# Mutations in a nanobody directed at a bacterial DUF2007 domain-containing protein

A lone arginine stands out among the acidic and hydrophobic residues that form the binding site on the target, a bacterial DUF2007 domain-containing protein. All structures here are computational predictions, and all outcomes come from scoring their interfaces, not from measurement.

Target: MDMKVFQAFETVQERARYLLQQEITTKVDIVDLTPVARACIGDINLPIVGAKGETDEQVIAKAKAWLQEAAGGEA

Starting nanobody: QVQLVESGGGMVQPGGSLRLSCAASGFTMSQYATSWVRRAPGKGPEWVSDISRSSSRTYYADSVKGRFTISRDNAKNTLYLQMNSLKPEDTALYYCVKETLEYGDWSLSWGQGTQVTVSS

Modelled complex:
């Protein structure tokens, strides 16, 4: 993921389509004193946080669906 | 607190016009890309129109091009959608959406939506 390319887009749709081409990963976040998975792409945190007990794979799937929605439903 | 409040929806006959407003508070609208998104019953979201931070670039879905116009009044911190030549397929809940890209966080803030119903 190239941060300069990402930051040069001016619309949500352009950014979402770019991010859908990138690898989605997870990191640990703390929500209400509970460690949960948070979706990210490179250095960008997405607003996708797993519920207690959700696996990394489940969180990545949620993040992909969220990005597809932001891109206007395109894959 | 970031808040987006949509208004201006209602019932209108085919061929009619409506102007949607989105009043923003808690942030300066000209610093962020903002959008109108609609959800028709039983359908996923459709990104109807986008406007860049500087207002220099606008985007429209093919389904609304030539009929809808996005604009922003930075002094009033308000986003608008002028909808002309409305069709029954324009019936949907219309949301104002703000992009946040700060400190490595990319997220979207949504209003509660305003209902537009086009029927004879």
């Amino acid at each position: 993921m190239d941060m300069k390319v990402f930051q040069a887009f001016e619309t949500v749709q352009e950014r979402a389509r770019y991010l859908l081409q990138q690898e989605i990963t997870t990191k640990v976040d703390i929500v209400d004193l509970t460690p949960v998975a948070r979706a990210c792409i490179g250095d960008i945190n997405l607003p996708i946080v797993g519920a207690k007990g959700e696996t990394d794979e489940q969180v990545i799937a949620k993040a992909k669906a969220w990005l597809q929605e932001a891109a206007g439903g395109e894959a | 607190q970031v808040q987006l409040v949509e208004s201006g929806g209602g019932m209108v006959q085919p061929g009619g016009s409506l102007r949607l407003s989105c009043a923003a508070s808690g942030f300066t609208m000209s610093q962020y890309a903002t959008s109108w998104v609609r959800r028709a019953p039983g359908k996923g979201p459709e990104w109807v129109s986008d406007i860049s931070r500087s207002s220099s670039r606008t985007y429209y879905a093919d389904s609304v091009k030539g009929r809808f116009t996005i604009s922003r009044d930075n002094a009033k911190n308000t986003l608008y959608l002028q909808m002309n030549s409305l069709k029954p397929e324009d019936t949907a809940l219309y949301y104002c959406v703000k992009e946040t890209l700060e400190y490595g966080d990319w997220s979207l803030s949504w209003g509660q939506g305003t209902q537009v119903t086009v029927s004879s």

Numbering is sequential along each chain and follows no antibody scheme. That arginine, target Arg15, pairs with Glu99 in the nanobody's CDR3 loop, which also reaches target Phe6, Asn45 and Trp66. CDR2 faces target Glu10 to Glu14, and framework Trp47 lies against target Val12 and Ala70. Every mutation is in the nanobody, and each variant is compared with the parent sequence, the best design up to that point.

## Leu108Phe

Leu108, in CDR3, rests against target Val12 and Trp66. With phenylalanine there, the nanobody is predicted to bind far better, and this variant becomes the parent sequence. The ring keeps both contacts and adds target Pro47, probably filling the hydrophobic patch more completely. Elsewhere, nanobody Trp47 trades target Gln13 for Trp66, and Asp50 and Ser56 gain hydrogen bonds to the target's Gln13 backbone and Glu10, respectively. Framework Arg39 and Pro45 lose target Glu69.

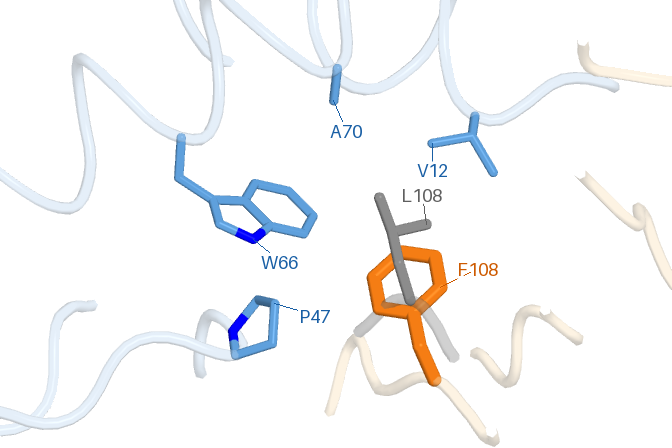
Leu108Phe, with the old side chain in gray, the new one in orange, and target Val12, Pro47, Trp66 and Ala70 in blue. These views use one predicted model apiece and draw its polar contacts as dashes; the text goes by what most predictions agree on, which may be fewer bonds.

## Phe108Met

Methionine replaces the ring that touches target Val12, Pro47 and Trp66. The variant scores below the parent sequence, so Phe108 stays. Like leucine, methionine reaches Val12 and Trp66 but misses Pro47, suggesting that a flat aromatic face covers this patch better than an aliphatic chain.

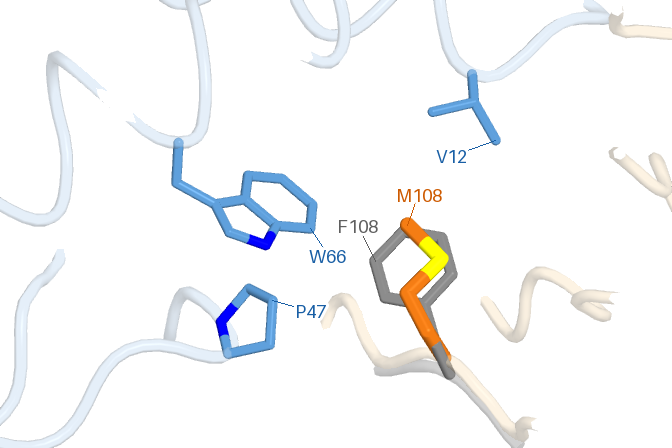
Phe108Met beside target Val12, Pro47 and Trp66.

## Glu99Tyr + Phe108Met

The same methionine is combined with tyrosine in place of Glu99, which touches target Val12 and forms the salt bridge to Arg15. Predicted binding is far worse, and the complex cannot be modelled reliably. Since Phe108Met alone costs less, removing the charge pair probably adds to the damage.

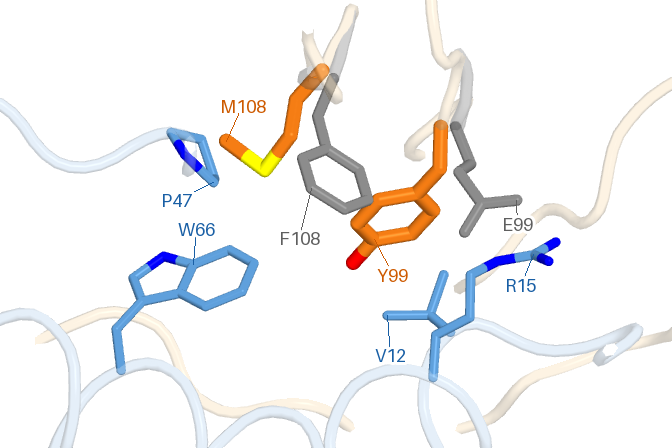
Glu99Tyr + Phe108Met laid onto the parent's pose, with target Val12, Arg15, Pro47 and Trp66.

## Leu101Ile

Leu101, in CDR3, contacts target Phe6, Gln7 and Arg15. Its isomer isoleucine scores above the parent sequence and is carried forward. Ile101 keeps Phe6 and Arg15 but gives up Gln7, while nanobody Trp106 gains target Ile44. Branching closer to the backbone may settle the loop into a better fit.

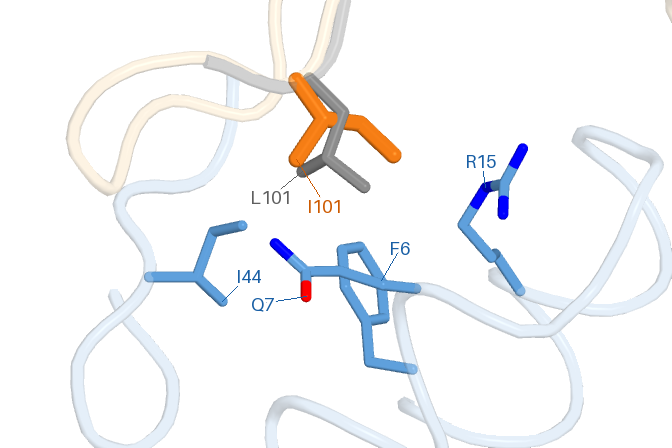
Leu101Ile among target Phe6, Gln7, Arg15 and Ile44.

## Arg57Leu + Ile101Tyr

Arg57, in CDR2, lies along target Glu10 and forms a salt bridge with Glu14; Ile101 touches target Phe6 and Arg15. This variant is predicted to bind far worse. Leu57 retains only Glu10, Tyr101 retains only Phe6, and nanobody Trp106 loses target Ile44. The missing charge, the bulkier ring or both could be responsible.

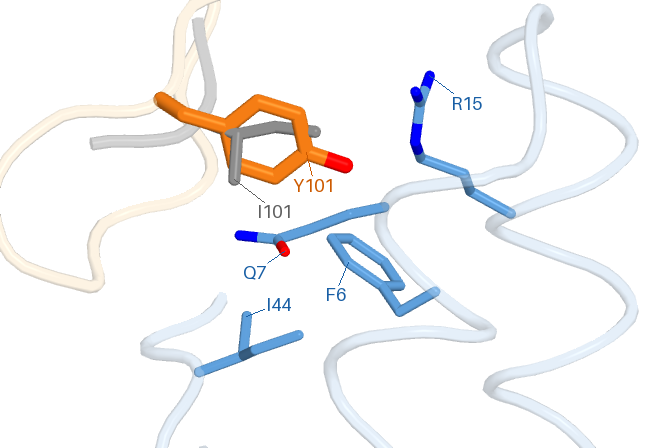
Ile101Tyr near target Phe6, Gln7, Arg15 and Ile44.

## Arg57Lys

Lysine now replaces the arginine facing target Glu10 and Glu14. The result is about level with the parent sequence, which is retained. Lys57 preserves both the Glu10 contact and the Glu14 salt bridge, so either long, positively charged side chain seems to suit this acidic stretch.

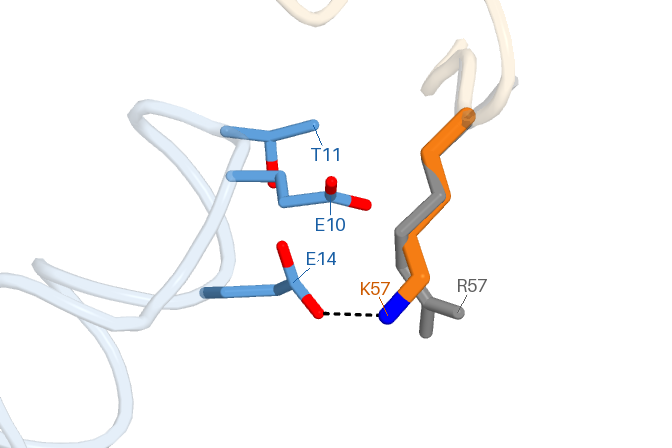
Arg57Lys opposite target Glu10, Thr11 and Glu14.

## Glu102Thr + Gly104Tyr

In CDR3, Glu102 has no consistent partner, while Gly104 forms a backbone-to-backbone hydrogen bond with target Asn45. Predicted binding hardly changes, and the pair is not adopted. Thr102 only grazes target Met3 and Ile44. Tyr104 keeps the hydrogen bond and adds another from its backbone to Asn45, so this pairing apparently does not require glycine.

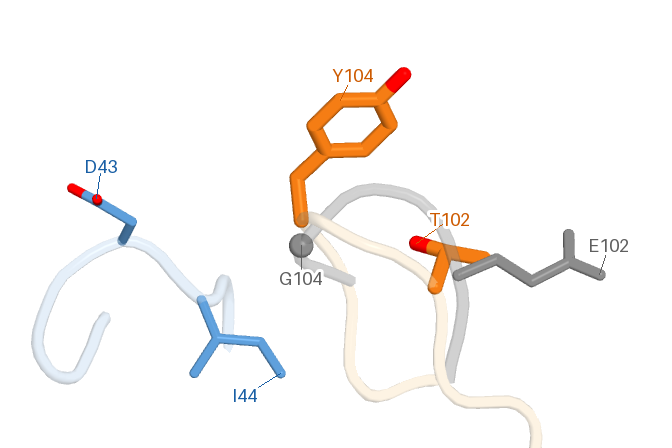
Glu102Thr + Gly104Tyr beside target Asp43 and Ile44.

## Ser52Met + Asp105Gly

Ser52, in CDR2, touches target Glu10, and Asp105, in CDR3, hydrogen-bonds to target Asn45. Together the mutations score far below the parent sequence. Met52 adds target Thr11, but Gly105 merely brushes target Ile44 and Asn45. Nanobody Trp47, Ser56 and Trp106 also lose target Glu69, Glu10 and Leu46, respectively. Crowding in CDR2 and a looser CDR3 are both plausible causes, which this variant cannot separate.

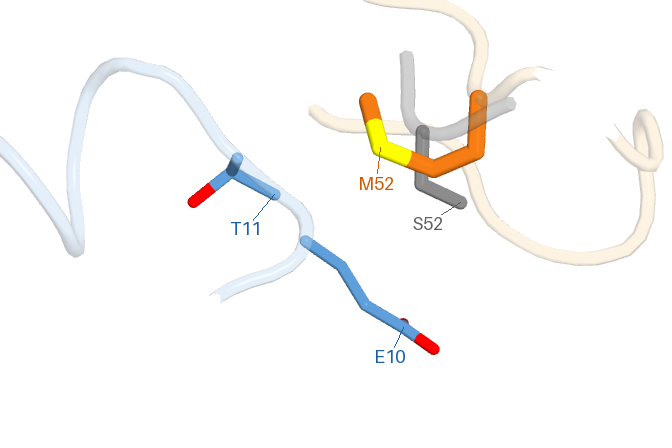
Ser52Met next to target Glu10 and Thr11.

## Trp106Lys

Trp106, in CDR3, sits among target Phe6, Arg15, Ala16, Leu19, Ile44, Leu46, Trp66 and Leu67, its backbone bonded to that of target Asn45. The lysine variant is predicted to bind far worse and has no dependable docked structure. A flexible, charged chain is probably a poor substitute for a broad ring in this largely hydrophobic pocket.

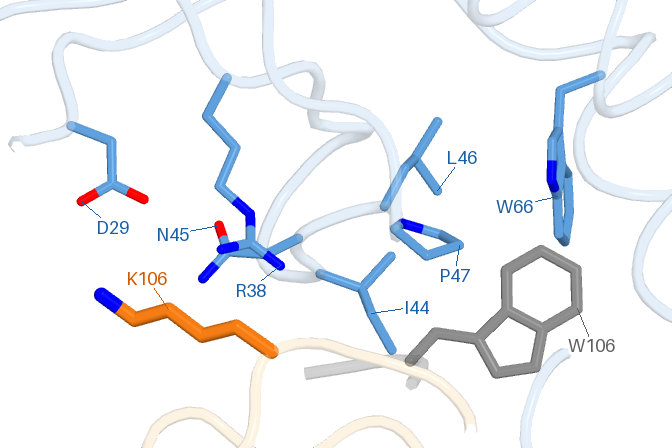
Trp106Lys superimposed on the parent's pose, near target Ile44, Asn45, Leu46, Pro47 and Trp66.

## Ser54Val

Ser54, in CDR2, makes only glancing contact with target Glu10. Valine scores on a par with the parent sequence and is not kept. It finds no lasting partner, consistent with a peripheral position that contributes little.

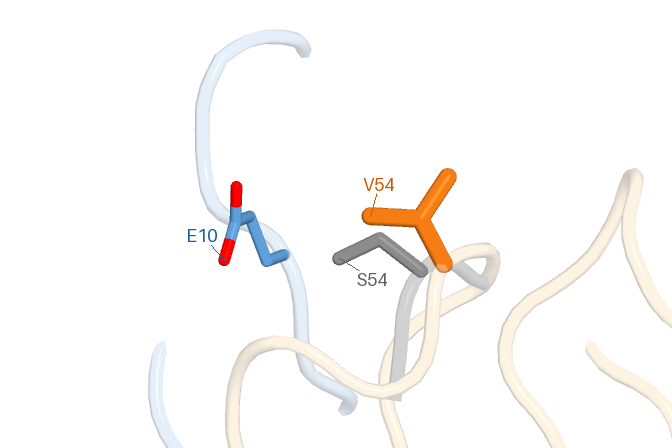
Ser54Val with target Glu10.

## Glu99Leu

Leucine replaces the glutamate that touches target Val12 and pairs with Arg15. The variant falls far below the parent sequence, and its placement on the target is uncertain. Leucine offers similar bulk without the charge, which points to the salt bridge as the glutamate's main contribution.

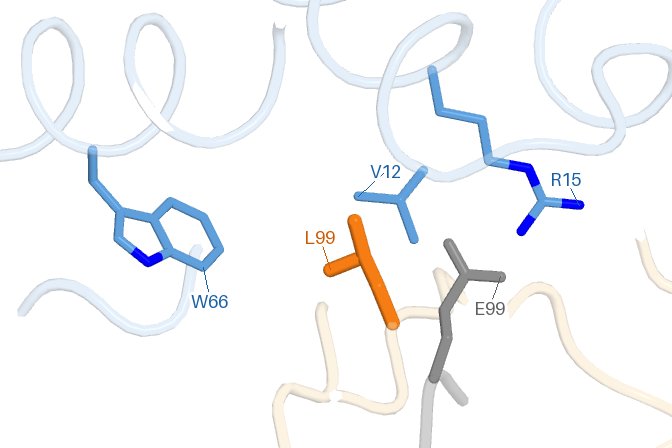
Glu99Leu with target Val12, Arg15 and Trp66.

## Asp50Phe + Phe108Trp

Asp50, in CDR2, hydrogen-bonds to the backbone of target Gln13, while Phe108 covers target Val12, Pro47 and Trp66. Enlarging both gives far worse predicted binding, with no reliable model of the complex. Phenylalanine cannot make the aspartate's hydrogen bond, and tryptophan may overfill its patch, but neither effect is isolated.

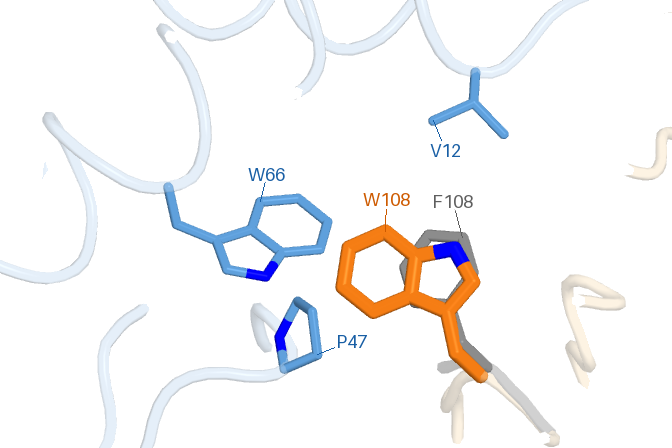
Phe108Trp laid onto the parent's pose, with target Val12, Pro47 and Trp66.

## Ile101Val

Valine trims one carbon from Ile101, which lies against target Phe6 and Arg15. This variant is predicted to bind far worse. Both contacts persist, although nanobody Asp105 loses its hydrogen bond to target Asn45. Isoleucine's length and branching may together position the loop, but the contacts do not fully explain so large a drop.

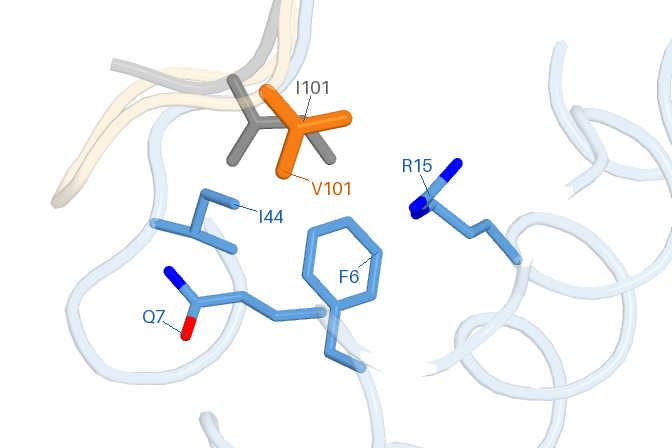
Ile101Val among target Phe6, Gln7, Arg15 and Ile44.

## Arg57Lys + Thr100Asp

Arg57 faces target Glu10 and Glu14, whereas Thr100, in CDR3, has no regular contact with the target. The pair scores about the same as the parent sequence, which stays in place. Lys57 again maintains the salt bridge and Asp100 remains unengaged, so the added negative charge appears to be tolerated.

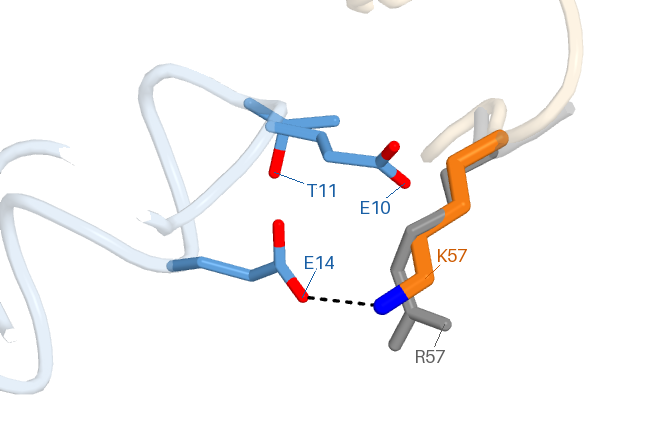
Arg57Lys facing target Glu10, Thr11 and Glu14.

## Trp106Glu

Glutamate replaces the tryptophan in the pocket lined by target Phe6, Leu19 and Trp66. Predicted binding is far worse, and no trustworthy arrangement of the two proteins emerges. Although target Arg15 borders the pocket, its charge seemingly cannot compensate for burying a carboxylate and removing the ring.

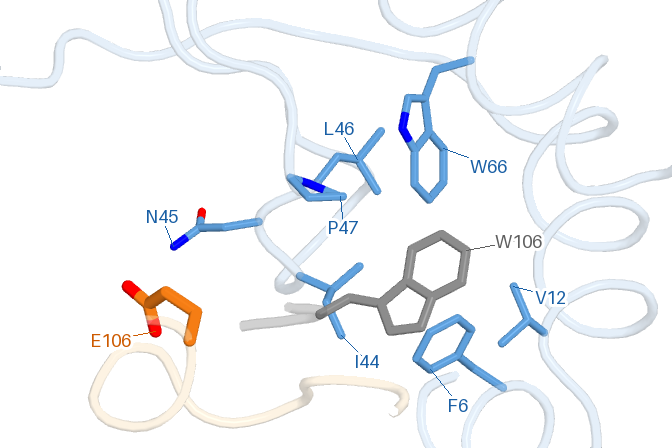
Trp106Glu placed in the parent's pose, near target Phe6, Val12, Ile44, Leu46 and Trp66.

## Trp106Met

Methionine takes the place of Trp106 among the same target residues. The variant scores far below the parent sequence and cannot be positioned with confidence. Because methionine is nonpolar, hydrophobicity alone appears insufficient; the pocket probably calls for the size and flat shape of the indole ring.

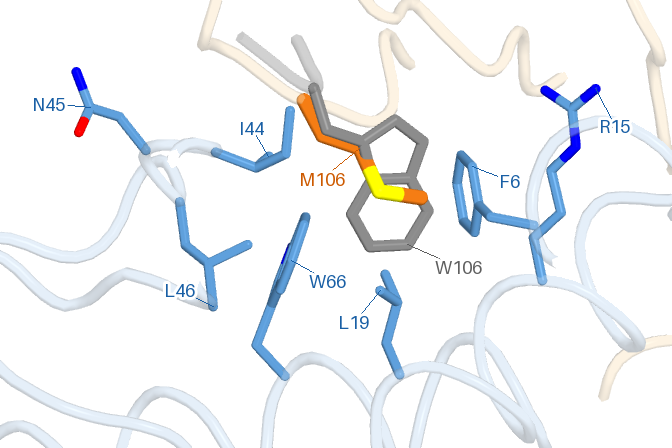
Trp106Met with target Phe6, Arg15, Leu19, Ile44, Asn45, Leu46 and Trp66.

## Thr34Met + Gly104Tyr

Thr34, in CDR1, makes no sustained contact with the target, and Gly104 pairs with the backbone of target Asn45. The combination is predicted to bind better and becomes the parent sequence. Tyr104 keeps that pairing and now lies against target Met3 and Asp43, while the backbone of nanobody Trp47 gains a hydrogen bond to target Glu69. Met34 has no steady partner on the target. Since Gly104Tyr brings no gain alongside Glu102Thr, tyrosine cannot take sole credit: Met34 may help indirectly, or Thr102 may mask a benefit.

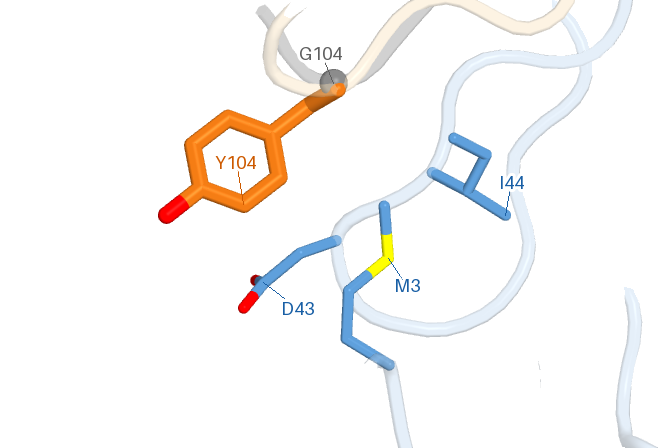
Gly104Tyr beside target Met3, Asp43 and Ile44.

## Glu99Tyr

In the new parent sequence, Glu99 still touches target Val12 and pairs with Arg15. Tyrosine, this time introduced alone, scores far below it and leaves the binding geometry unresolved. The result matches that for leucine and strengthens the inference that Arg15 needs an acidic partner.

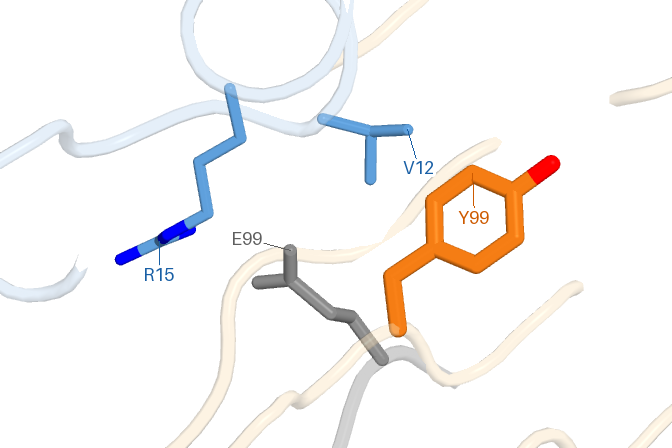
Glu99Tyr overlaid on the parent's pose, with target Val12 and Arg15.

## Asp50Ile + Tyr104Asn

Asp50 now touches target Thr11 and Val12 as well as bonding to the Gln13 backbone, and Tyr104 contacts target Met3, Asp43 and Asn45. The variant is predicted to bind far worse, yields no credible complex and is set aside. Isoleucine removes a hydrogen-bond acceptor and asparagine removes an aromatic surface; either loss could matter.

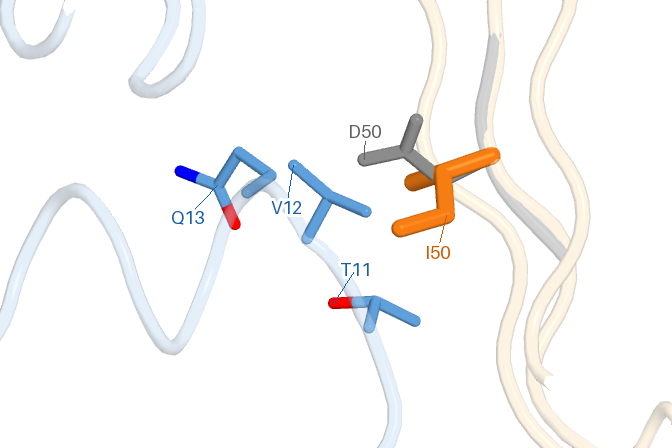
Asp50Ile laid onto the parent's pose, with target Thr11, Val12 and Gln13.

## Thr34Met + Leu101Ile + Gly104Tyr + Leu108Phe

The best design overall carries these four mutations. It is predicted to bind far better than the starting nanobody, and its interface is modelled with confidence.

Final nanobody: QVQLVESGGGMVQPGGSLRLSCAASGFTMSQYAMSWVRRAPGKGPEWVSDISRSSSRTYYADSVKGRFTISRDNAKNTLYLQMNSLKPEDTALYYCVKETIEYYDWSFSWGQGTQVTVSS

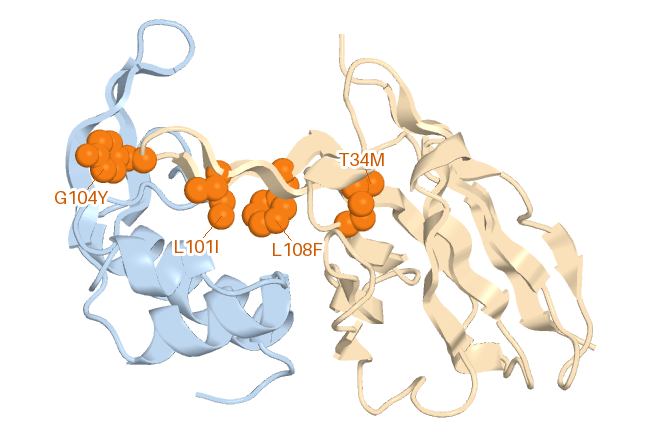
The final complex, with the target in pale blue, the nanobody in pale orange and the side chains that differ from the start as orange spheres.

## What the target asks of a binder

The predictions favor an interface carried by CDR3. Nanobody Trp106 fills the pocket around target Phe6, Leu19 and Trp66, and Glu99 supplies the negative charge opposite target Arg15. Shape matters beside these anchors: of the residues tried, phenylalanine at 108 best covers target Val12, Pro47 and Trp66, and isoleucine at 101 best suits target Phe6 and Arg15. The loop also hydrogen-bonds to target Asn45 through Asp105 and the backbone at 104 and 106. Tyr104 is favored in combination with Met34.

In CDR2, arginine and lysine at 57 serve about equally opposite target Glu14. The small polar residues Asp50 and Ser52 are prudent to keep, as is Asp105 in CDR3, although the evidence for all three comes from paired mutations. Framework Trp47 provides further contact but is untested, and positions 54 and 100 accept the replacements tried without benefit. Above all, the predictions argue against replacing Trp106 with a smaller or charged residue, removing the charge at 99, or shortening Ile101.